A single arginine is the only positively charged side chain in the patch where this binder settles, on a surface otherwise made of greasy strands and acidic loops. The patch belongs to the DUF7907 domain-containing protein from the fungus Talaromyces, and the sequence used may be only one domain of it. The binder is a nanobody, a small single-domain antibody that reaches its target mainly through three loops, CDR1, CDR2 and CDR3. All structures and binding effects here were computed, not measured; plausible as they may look, they remain predictions.

Target sequence: MRFSTISLLSLAAAAPVLGQNNGTYLKTHAGKYLGYTMVSRGIMIGLAVDGQSKASKASINSKGNLEIEIEGGESKAGMSLSDISGGPGNLSEVLIGYETPTKGFTFDQNGGLTLDEERFHGFFACREGGEEGQMYWATEETKTPDGCEKLSFAKVA

Starting nanobody: QVQLVESGGGLVQAGGSLRLSCAASGRTSSIIAMGWFRQAPGKEREFVAAIVWSSGRTYYADSVKGRFTISRDNAKNTVYLQMNSLKPEDTAVYYCAAKDKDDKGYSFFLGPSYWGQGTQVTVSS

A model of the two together, with the target as the first chain:
């Protein structure tokens, strides 16, 4: 007597853990993508890059942190909106992979990146001194400085 | 319009400590951040530590976090880098740097407004 084959019932795929998704590219209407460059080990800055090949995948974790894939996808680093006001028009610097990541990021129903932070008045990219636009954020409503563009990131499907 | 002068470099054994100082002079009221970079032979200059003038918030490269402490003396317009548990790989020329609020160039991390002359730190094994 041979054993009968066991019928395999597939378990329903578990729903993804809240805030744990495969990363996706973030893109603006102007065709800029979210990327980064390394300043030092453990400190990176955000960039608005000119093509998906230069871009980094990003995701929002269960704490509401925006995480950026680094080192070719081998690890992730969180985005932090810093207090350093050094950008054009008194814009503040955006760091990646340093201090405690900023909380409160979400994607809205249209896939747009939003931040639940009272002081947050948008991301900007400014091309002073670099090939790619360096990311900054505004702590108050502001006119777009010369050489900068406002960034409204959304998930690429 | 701002001059930065480092001091406190020298030769020290591994596991030892040094304290670097950087005095700012000139139009110092425009400074919004100060800090330290270093350059080892054959390597690019790299960020070490920074302090934001208004908030006192500090930033450290991973390689020095927990071993180095940046601080400031407001009355003297001076920043310090306390370097503890020094390793041979900390051997470098250490440069003080500052960011001017009126500088529309790079961020402090990519391009400070002013640089000091550098001070040599050598850590022997």
């Amino acid at each position: 007597m041979r054993f009968s084959t066991i019928s395999l019932l597939s378990l329903a795929a578990a729903a993804p853990v809240l805030g744990q998704n495969n990363g996706t590219y973030l893109k603006t209407h102007a065709g800029k993508y979210l990327g980064y460059t390394m300043v030092s080990r453990g400190i990176m800055i955000g960039l608005a890059v000119d093509g998906q090949s230069k871009a980094s995948k990003a995701s929002i974790n269960s704490k509401g942190n925006l995480e950026i894939e680094i080192e070719g996808g081998e690890s992730k680093a969180g985005m932090s909106l810093s207090d350093i006001s050094g950008g054009p028009g008194n814009l503040s610097e955006v760091l990646i992979g340093y201090e405690t990541p900023t909380k409160g990021f979400t994607f809205d129903q249209n896939g747009g990146l939003t931040l639940d932070e009272e002081r947050f008045h948008g991301f900007f990219a400014c091309r002073e001194g670099g090939e790619e636009g360096q990311m900054y954020w505004a702590t108050e409503e502001t006119k777009t400085p010369d050489g900068c563009e406002k960034l409204s990131f959304a998930k690429v499907a | 319009q701002v001059q930065l002068v480092e001091s406190g470099g020298g030769l020290v054994q591994a596991g030892g400590s040094l304290r670097l100082s950087c005095a700012a002079s000139g139009r110092t009221s425009s400074i919004i951040a100060m800090g330290w970079f270093r350059q080892a032979p054959g390597k690019e200059r790299e960020f070490v530590a920074a302090i934001v003038w208004s908030s006192g918030r500090t930033y450290y490269a991973d390689s020095v976090k927990g071993r180095f402490t940046i601080s400031r003396d407001n009355a003297k317009n001076t920043v310090y880098l306390q370097m503890n548990s020094l390793k041979p790989e900390d051997t470098a020329v250490y440069y003080c740097a500052a960011k001017d609020k009126d500088d529309k160039g790079y961020s402090f991390f990519l391009g400070p407004s002013y640089w000091g002359q550098g001070t040599q730190v050598t850590v022997s094994s």

Residues are numbered straight along each chain, not by an antibody scheme. The lone arginine is the target's Arg41. Near it, Val39, Ile43, Ile45, Leu47 and Leu95 offer a hydrophobic strand surface, and Ile84 adds a greasy point on a loop. Around these lie the acids Asp83, Glu93, Glu99, Glu128, Glu131 and Glu132. A binder here has to satisfy both grease and negative charge. Each step below compared a variant with the current lead, which at first was the starting nanobody.

Step 1 combined four CDR3 replacements: Gly105→Phe/Tyr106→Phe/Phe108→Leu/Leu110→Ser. Computed binding went down, and the lead stayed as it was. Neither the starting nanobody nor the variant had a dependable modelled placement, so no contact could explain the drop, and none of the four could be singled out.

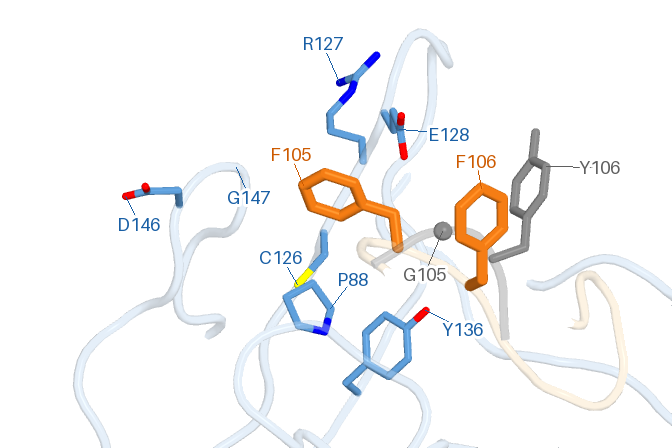
Gly105→Phe/Tyr106→Phe near the target's Pro88, Glu128 and Tyr136, with old side chains in gray, new ones in orange and target residues in blue. Here and below, any dashes link polar atoms that lie close in one sampled model; the text goes by what most predictions agree on, which may be fewer bonds.

Step 2 was Tyr59→Lys, in CDR2. Down went computed binding again, and Tyr59 was kept. The replacement exchanged an aromatic ring for a flexible, positively charged chain. Losing the ring may have mattered, but the model could not place either version reliably.

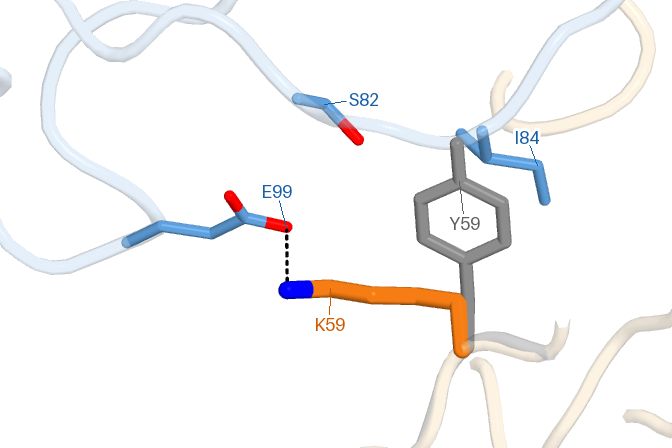
Tyr59→Lys near the target's Ser82, Ile84 and Glu99, with the old binder laid onto the new pose.

Step 3 was Phe109→Pro, in CDR3. The variant's computed binding was lower than the lead's, so Phe109 remained. Proline is smaller than phenylalanine and has no aromatic ring, which may have cost hydrophobic contact. With both placements uncertain, that could not be checked.

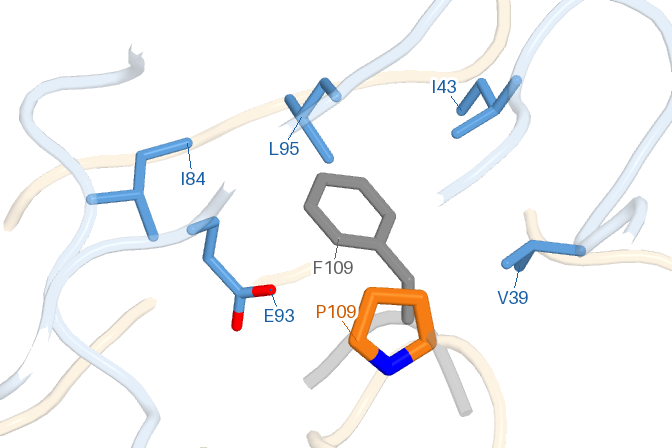
Phe109→Pro near the target's Val39, Ile43, Ile84, Glu93 and Leu95.

Step 4 was Arg57→Asn, in CDR2. This time computed binding went up, and the variant became the current lead. Asn57 was modelled against the target's Asp83, touching it and forming a hydrogen bond. A short, polar, neutral side chain suits that role. Arginine could in principle also have paired with an acid, and since its earlier position was unclear, the contacts do not show why asparagine did better.

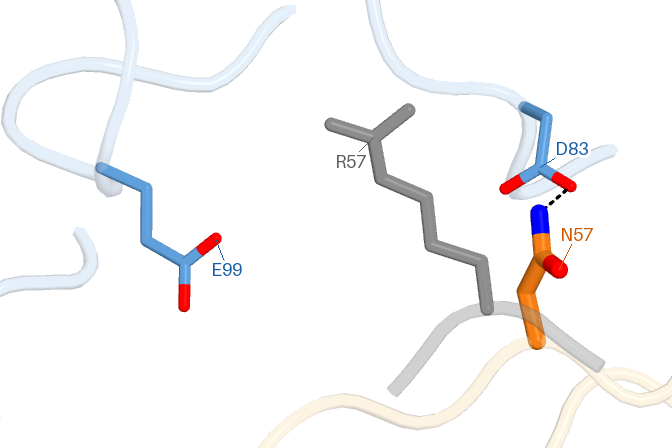
Arg57→Asn near the target's Asp83 and Glu99.

Step 5 was Phe109→Ile, made in the new lead. Computed binding went down by a large margin, and the lead did not change. Phe109 had been nestled among the target's Val39, Ile43, Ile84, Glu93 and Leu95. With isoleucine, the model no longer gave a trustworthy placement. Isoleucine is also hydrophobic, but it is smaller and not aromatic, so it probably filled this greasy surface less well in this version of the binder.

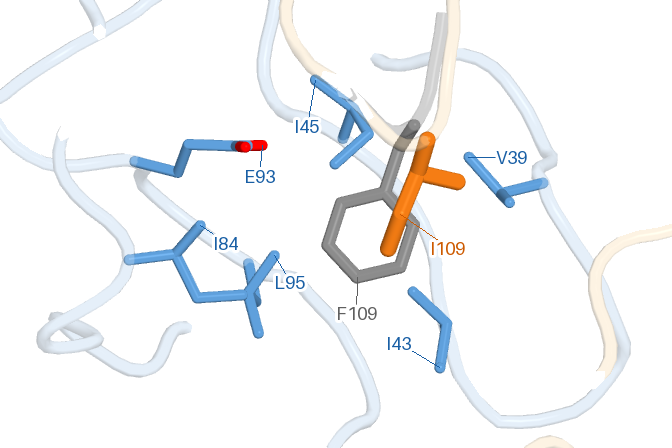
Phe109→Ile near the target's Val39, Ile43, Ile45, Ile84, Glu93 and Leu95, with the variant laid onto the earlier design's pose.

Step 6 was Phe109→Ser, at the same position. Again there was a large fall in computed binding, and phenylalanine stayed. The same contacts were at stake, and again the variant's placement could not be trusted. Serine is small and polar, a likely mismatch for a mostly hydrophobic surface.

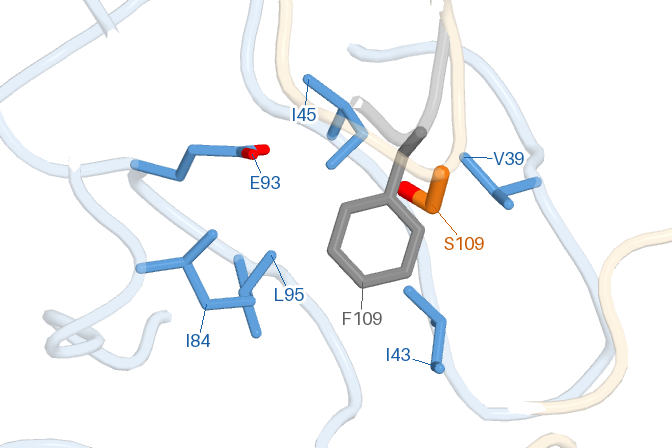
Phe109→Ser near the target's Val39, Ile43, Ile45, Ile84, Glu93 and Leu95, with the variant laid onto the earlier design's pose.

Step 7 was Phe108→Tyr, one residue earlier in CDR3. Computed binding went down, and the lead held. Phe108 had only grazed the target's Glu93; Tyr108 made an equally light contact with Glu128 instead, in a binder that was posed differently. Such faint contacts do not explain the loss.

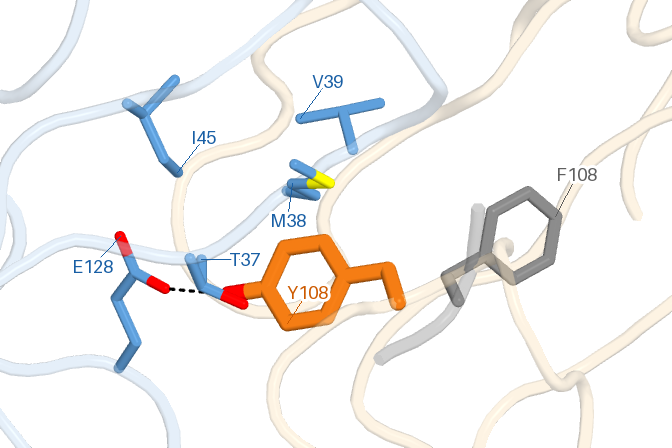
Phe108→Tyr near the target's Thr37, Met38, Val39, Ile45 and Glu128, with the old binder laid onto the new pose.

Step 8 was Leu110→Val, toward the end of CDR3. Computed binding held level, and the replacement was not carried forward. Leu110 had rested against the target's Ile45, whereas Val110 rested against Val39. Elsewhere, the binder's Glu46 gained a salt bridge with the target's Arg41, and the backbone of Phe47 gained a hydrogen bond to Ser40. Both side chains are aliphatic, which may be why the exchange was tolerated; the added polar contacts brought no visible gain.

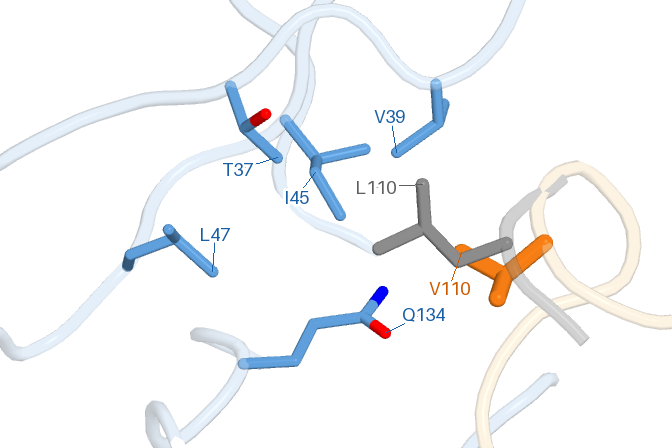
Leu110→Val near the target's Thr37, Val39, Ile45, Leu47 and Gln134.

Step 9 was Tyr106→Lys, in CDR3. Once more computed binding was essentially unchanged, and tyrosine stayed in the lead. Tyr106 had lightly touched the target's Gln134 and Tyr136. Lys106 was just as loosely held, near Gly86, Glu128 and Tyr136. Lysine's positive charge could suit this acidic neighborhood, but no salt bridge was modelled.

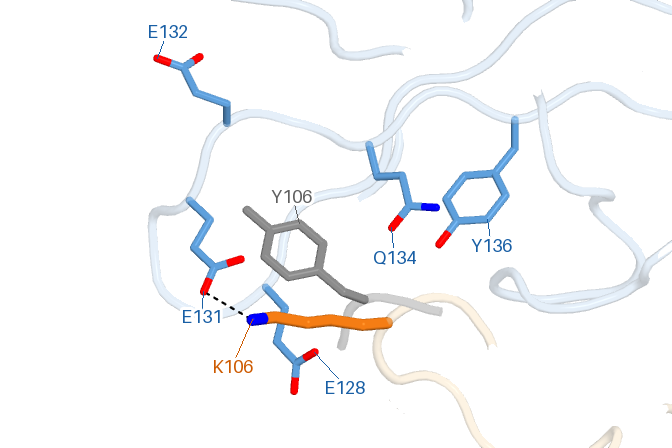
Tyr106→Lys near the target's Glu128, Glu131, Glu132, Gln134 and Tyr136.

Step 10 joined two CDR2 and two CDR3 replacements: Ser55→His/Tyr59→His/Phe109→Leu/Leu110→Ser. Computed binding went far down, and the lead survived. Before the change, Ser55 had a hydrogen bond to the target's Asp83. Tyr59 had one too, while also lying against Ser82, Ile84, Leu95 and Tyr98. Phe109 covered the greasy strands, and Leu110 met Ile45. None of the four new side chains could be placed with confidence. So many contacts were disturbed together that the blame cannot be divided.

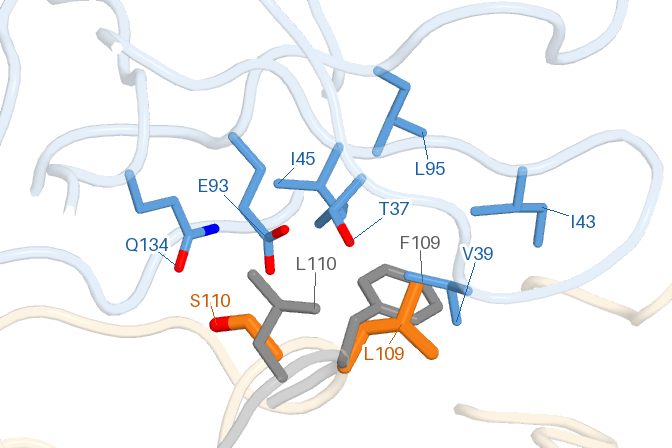
Phe109→Leu/Leu110→Ser near the target's Thr37, Val39, Ile43, Ile45, Glu93, Leu95 and Gln134, with the variant laid onto the earlier design's pose.

Step 11 was Tyr59→Asp, in CDR2. The drop in computed binding was large, and Tyr59 was retained. Its contacts with Ser82, Asp83, Ile84, Leu95 and Tyr98 of the target could no longer be relied on. Lysine had also done worse here, despite carrying the opposite charge, so the shared loss of the aromatic ring is a reasonable suspect.

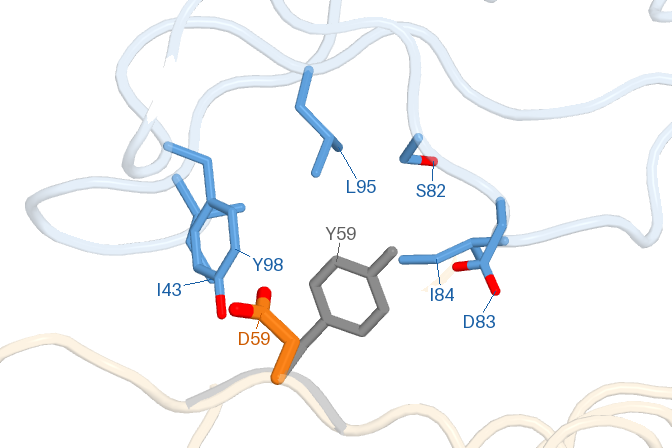
Tyr59→Asp near the target's Ile43, Ser82, Asp83, Ile84, Leu95 and Tyr98, with the variant laid onto the earlier design's pose.

Step 12 was Ser107→Gly, in CDR3. Computed binding went up by a large margin, giving a new current lead. The serine side chain had made hydrogen bonds to the target's Glu93 and Gln134, and glycine gave these up. What remained were the backbone's hydrogen bonds to Gln134 and Tyr136. Counting contacts would have pointed the other way; perhaps the smaller residue simply fitted better.

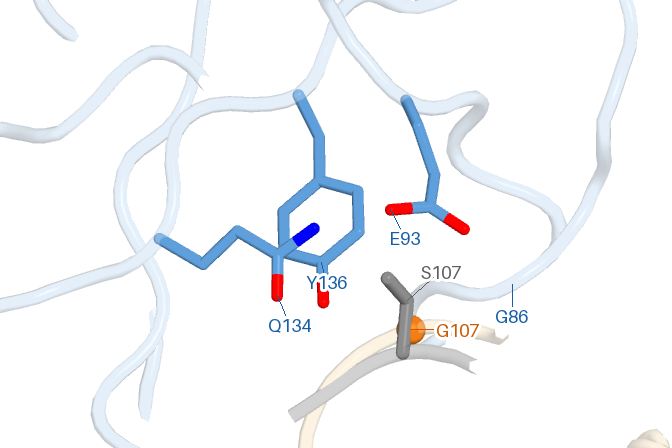
Ser107→Gly near the target's Gly86, Glu93, Gln134 and Tyr136.

Step 13 was Lys99→Arg, at the start of CDR3. Computed binding went down, so Lys99 stayed. Lysine had lain against the target's Gly86. Arginine did the same and added a hydrogen bond from its side chain to that glycine's backbone. The charge was unchanged and a contact was gained, so the contacts leave the decline unexplained.

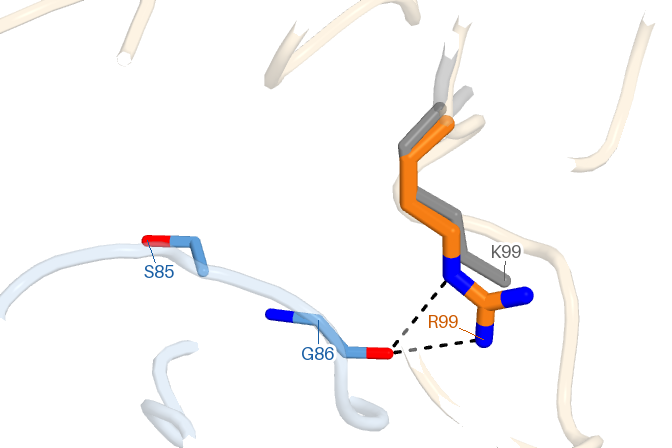
Lys99→Arg near the target's Ser85 and Gly86.

Step 14 grouped two CDR1 and two CDR3 replacements: Ile32→Val/Ala33→Val/Tyr106→Arg/Phe109→Ile. Computed binding went up, and all four entered the current lead. Residue 32 loosened its hold on the target's Ser85, while Val33 pressed more firmly on Ile84 than alanine had. Tyr106 had touched Gly130 and Gln134, with a side-chain hydrogen bond to the backbone of Glu132. Arg106 kept that bond and Gln134, and added a salt bridge with Glu131. Ile109 covered fewer residues than Phe109, keeping Val39, Ile45 and Ile84, but its backbone gained a hydrogen bond to Glu93. A positive charge beside an acid is a sensible match, yet the gain belongs to the group.

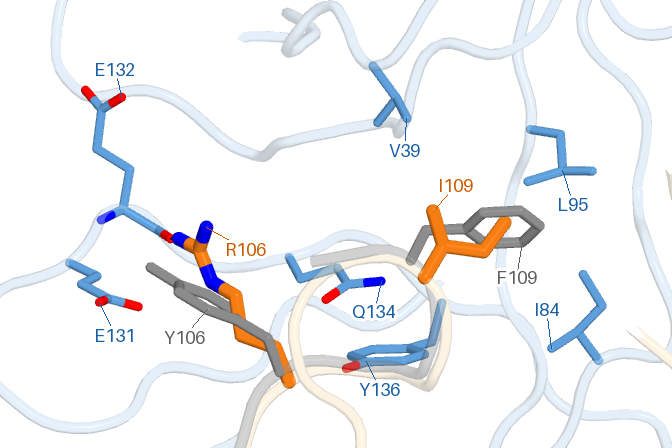
Tyr106→Arg/Phe109→Ile near the target's Val39, Ile84, Leu95, Glu131, Glu132, Gln134 and Tyr136.

Step 15 returned four positions to their starting residues: Val32→Ile/Val33→Ala/Asn57→Arg/Gly107→Ser. Computed binding went far down, and the lead was unchanged. At stake were Val33's contact with the target's Ile84, Asn57's hydrogen bond to Asp83, and the backbone hydrogen bonds of Gly107. The variant had no dependable placement, and this step alone could not tell which reversal mattered.

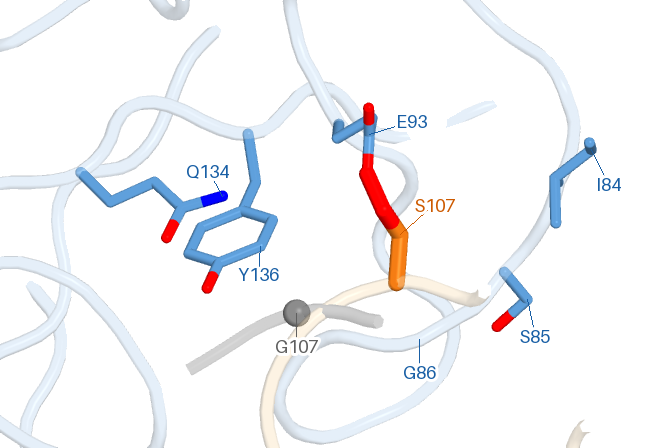
Gly107→Ser near the target's Ile84, Ser85, Gly86, Glu93, Gln134 and Tyr136.

Step 16 was Gly107→Ser alone. Even so, computed binding fell by a large margin, and glycine stayed. Ser107 regained side-chain hydrogen bonds to the target's Glu93 and Gln134, but its backbone kept only the one to Tyr136. Arg106 lost both its salt bridge with Glu131 and its hydrogen bond to the backbone of Glu132, Ile109 moved off Ile45, and the binder's Arg38 came near the like-charged Arg41. The larger side chain may have displaced its neighbors, at a cost its own bonds did not repay.

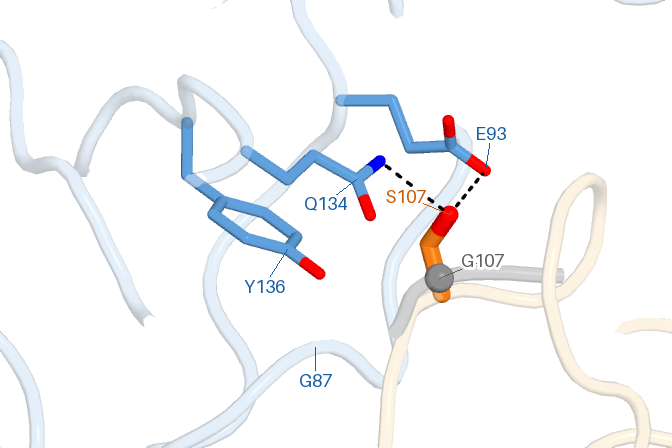
Gly107→Ser near the target's Gly87, Glu93, Gln134 and Tyr136.

Step 17 combined Val33→Tyr/Asn57→Arg/Arg106→Gly/Phe108→Tyr, spanning all three loops. Computed binding again went far down, and the lead stood. The replacements put at risk Val33's contact with the target's Ile84, Asn57's bond to Asp83, Arg106's salt bridge with Glu131, and a hydrogen bond from the backbone of residue 108 to Glu93. Removing Arg106's charge could plausibly hurt beside these acids, but the four effects cannot be separated.

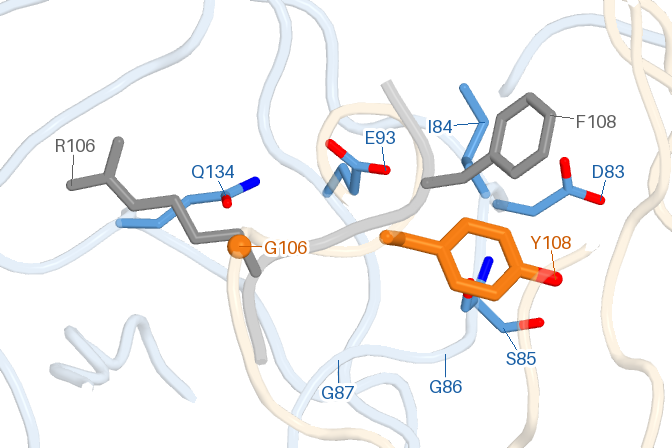
Arg106→Gly/Phe108→Tyr near the target's Asp83, Ile84, Ser85, Gly86, Gly87, Glu93 and Gln134, with the variant laid onto the earlier design's pose.

The best design overall was therefore the lead from step 14. It carried Ile32→Val/Ala33→Val/Arg57→Asn/Tyr106→Arg/Ser107→Gly/Phe109→Ile relative to the start, with computed binding far higher and an interface modelled with confidence.

Best design: QVQLVESGGGLVQAGGSLRLSCAASGRTSSIVVMGWFRQAPGKEREFVAAIVWSSGNTYYADSVKGRFTISRDNAKNTVYLQMNSLKPEDTAVYYCAAKDKDDKGRGFILGPSYWGQGTQVTVSS

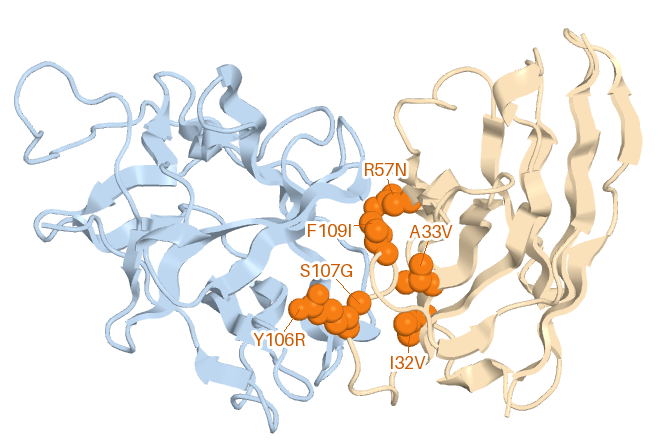
The whole final complex, with the target in pale blue, the binder in pale orange and the side chains that differ from the start as orange spheres.

What, then, does this target want from a binder? The predictions favor a CDR2 that grips Asp83 and Ile84. Tyr59 is central: an aromatic residue that also hydrogen-bonds suits the spot, and both charged replacements tried alone did worse. Small polar residues at 55 and 57 complete the grip on Asp83. Asparagine beat arginine at 57 when tested alone, while position 55 was tested only within a group.

In CDR3, glycine at 107 has the clearest support, since exchanges in both directions favored it over serine. Position 109 needs a hydrophobic side chain. Phenylalanine clearly beat isoleucine in an earlier lead, yet isoleucine sits in the best design, having arrived with three other changes, so the choice seems to depend on context. Position 110 accepts leucine or valine; serine there appeared only in losing groups. At 106, arginine makes a fitting salt bridge with Glu131, though its own contribution was never isolated, and lysine merely equaled tyrosine in an earlier lead. Lysine at 99 and phenylalanine at 108 were each preferred over the single replacement tried alone.

In CDR1, valine at 33 gives Ile84 a greasy partner, again without separate proof. In the framework, Lys65 pairs with Glu99, and Asp62 lies against Arg41; neither was varied.

The things to avoid are losing the ring at 59, placing a small polar residue at 109, and adding a side chain at 107 for the sake of extra hydrogen bonds. More contacts did not reliably mean better computed binding.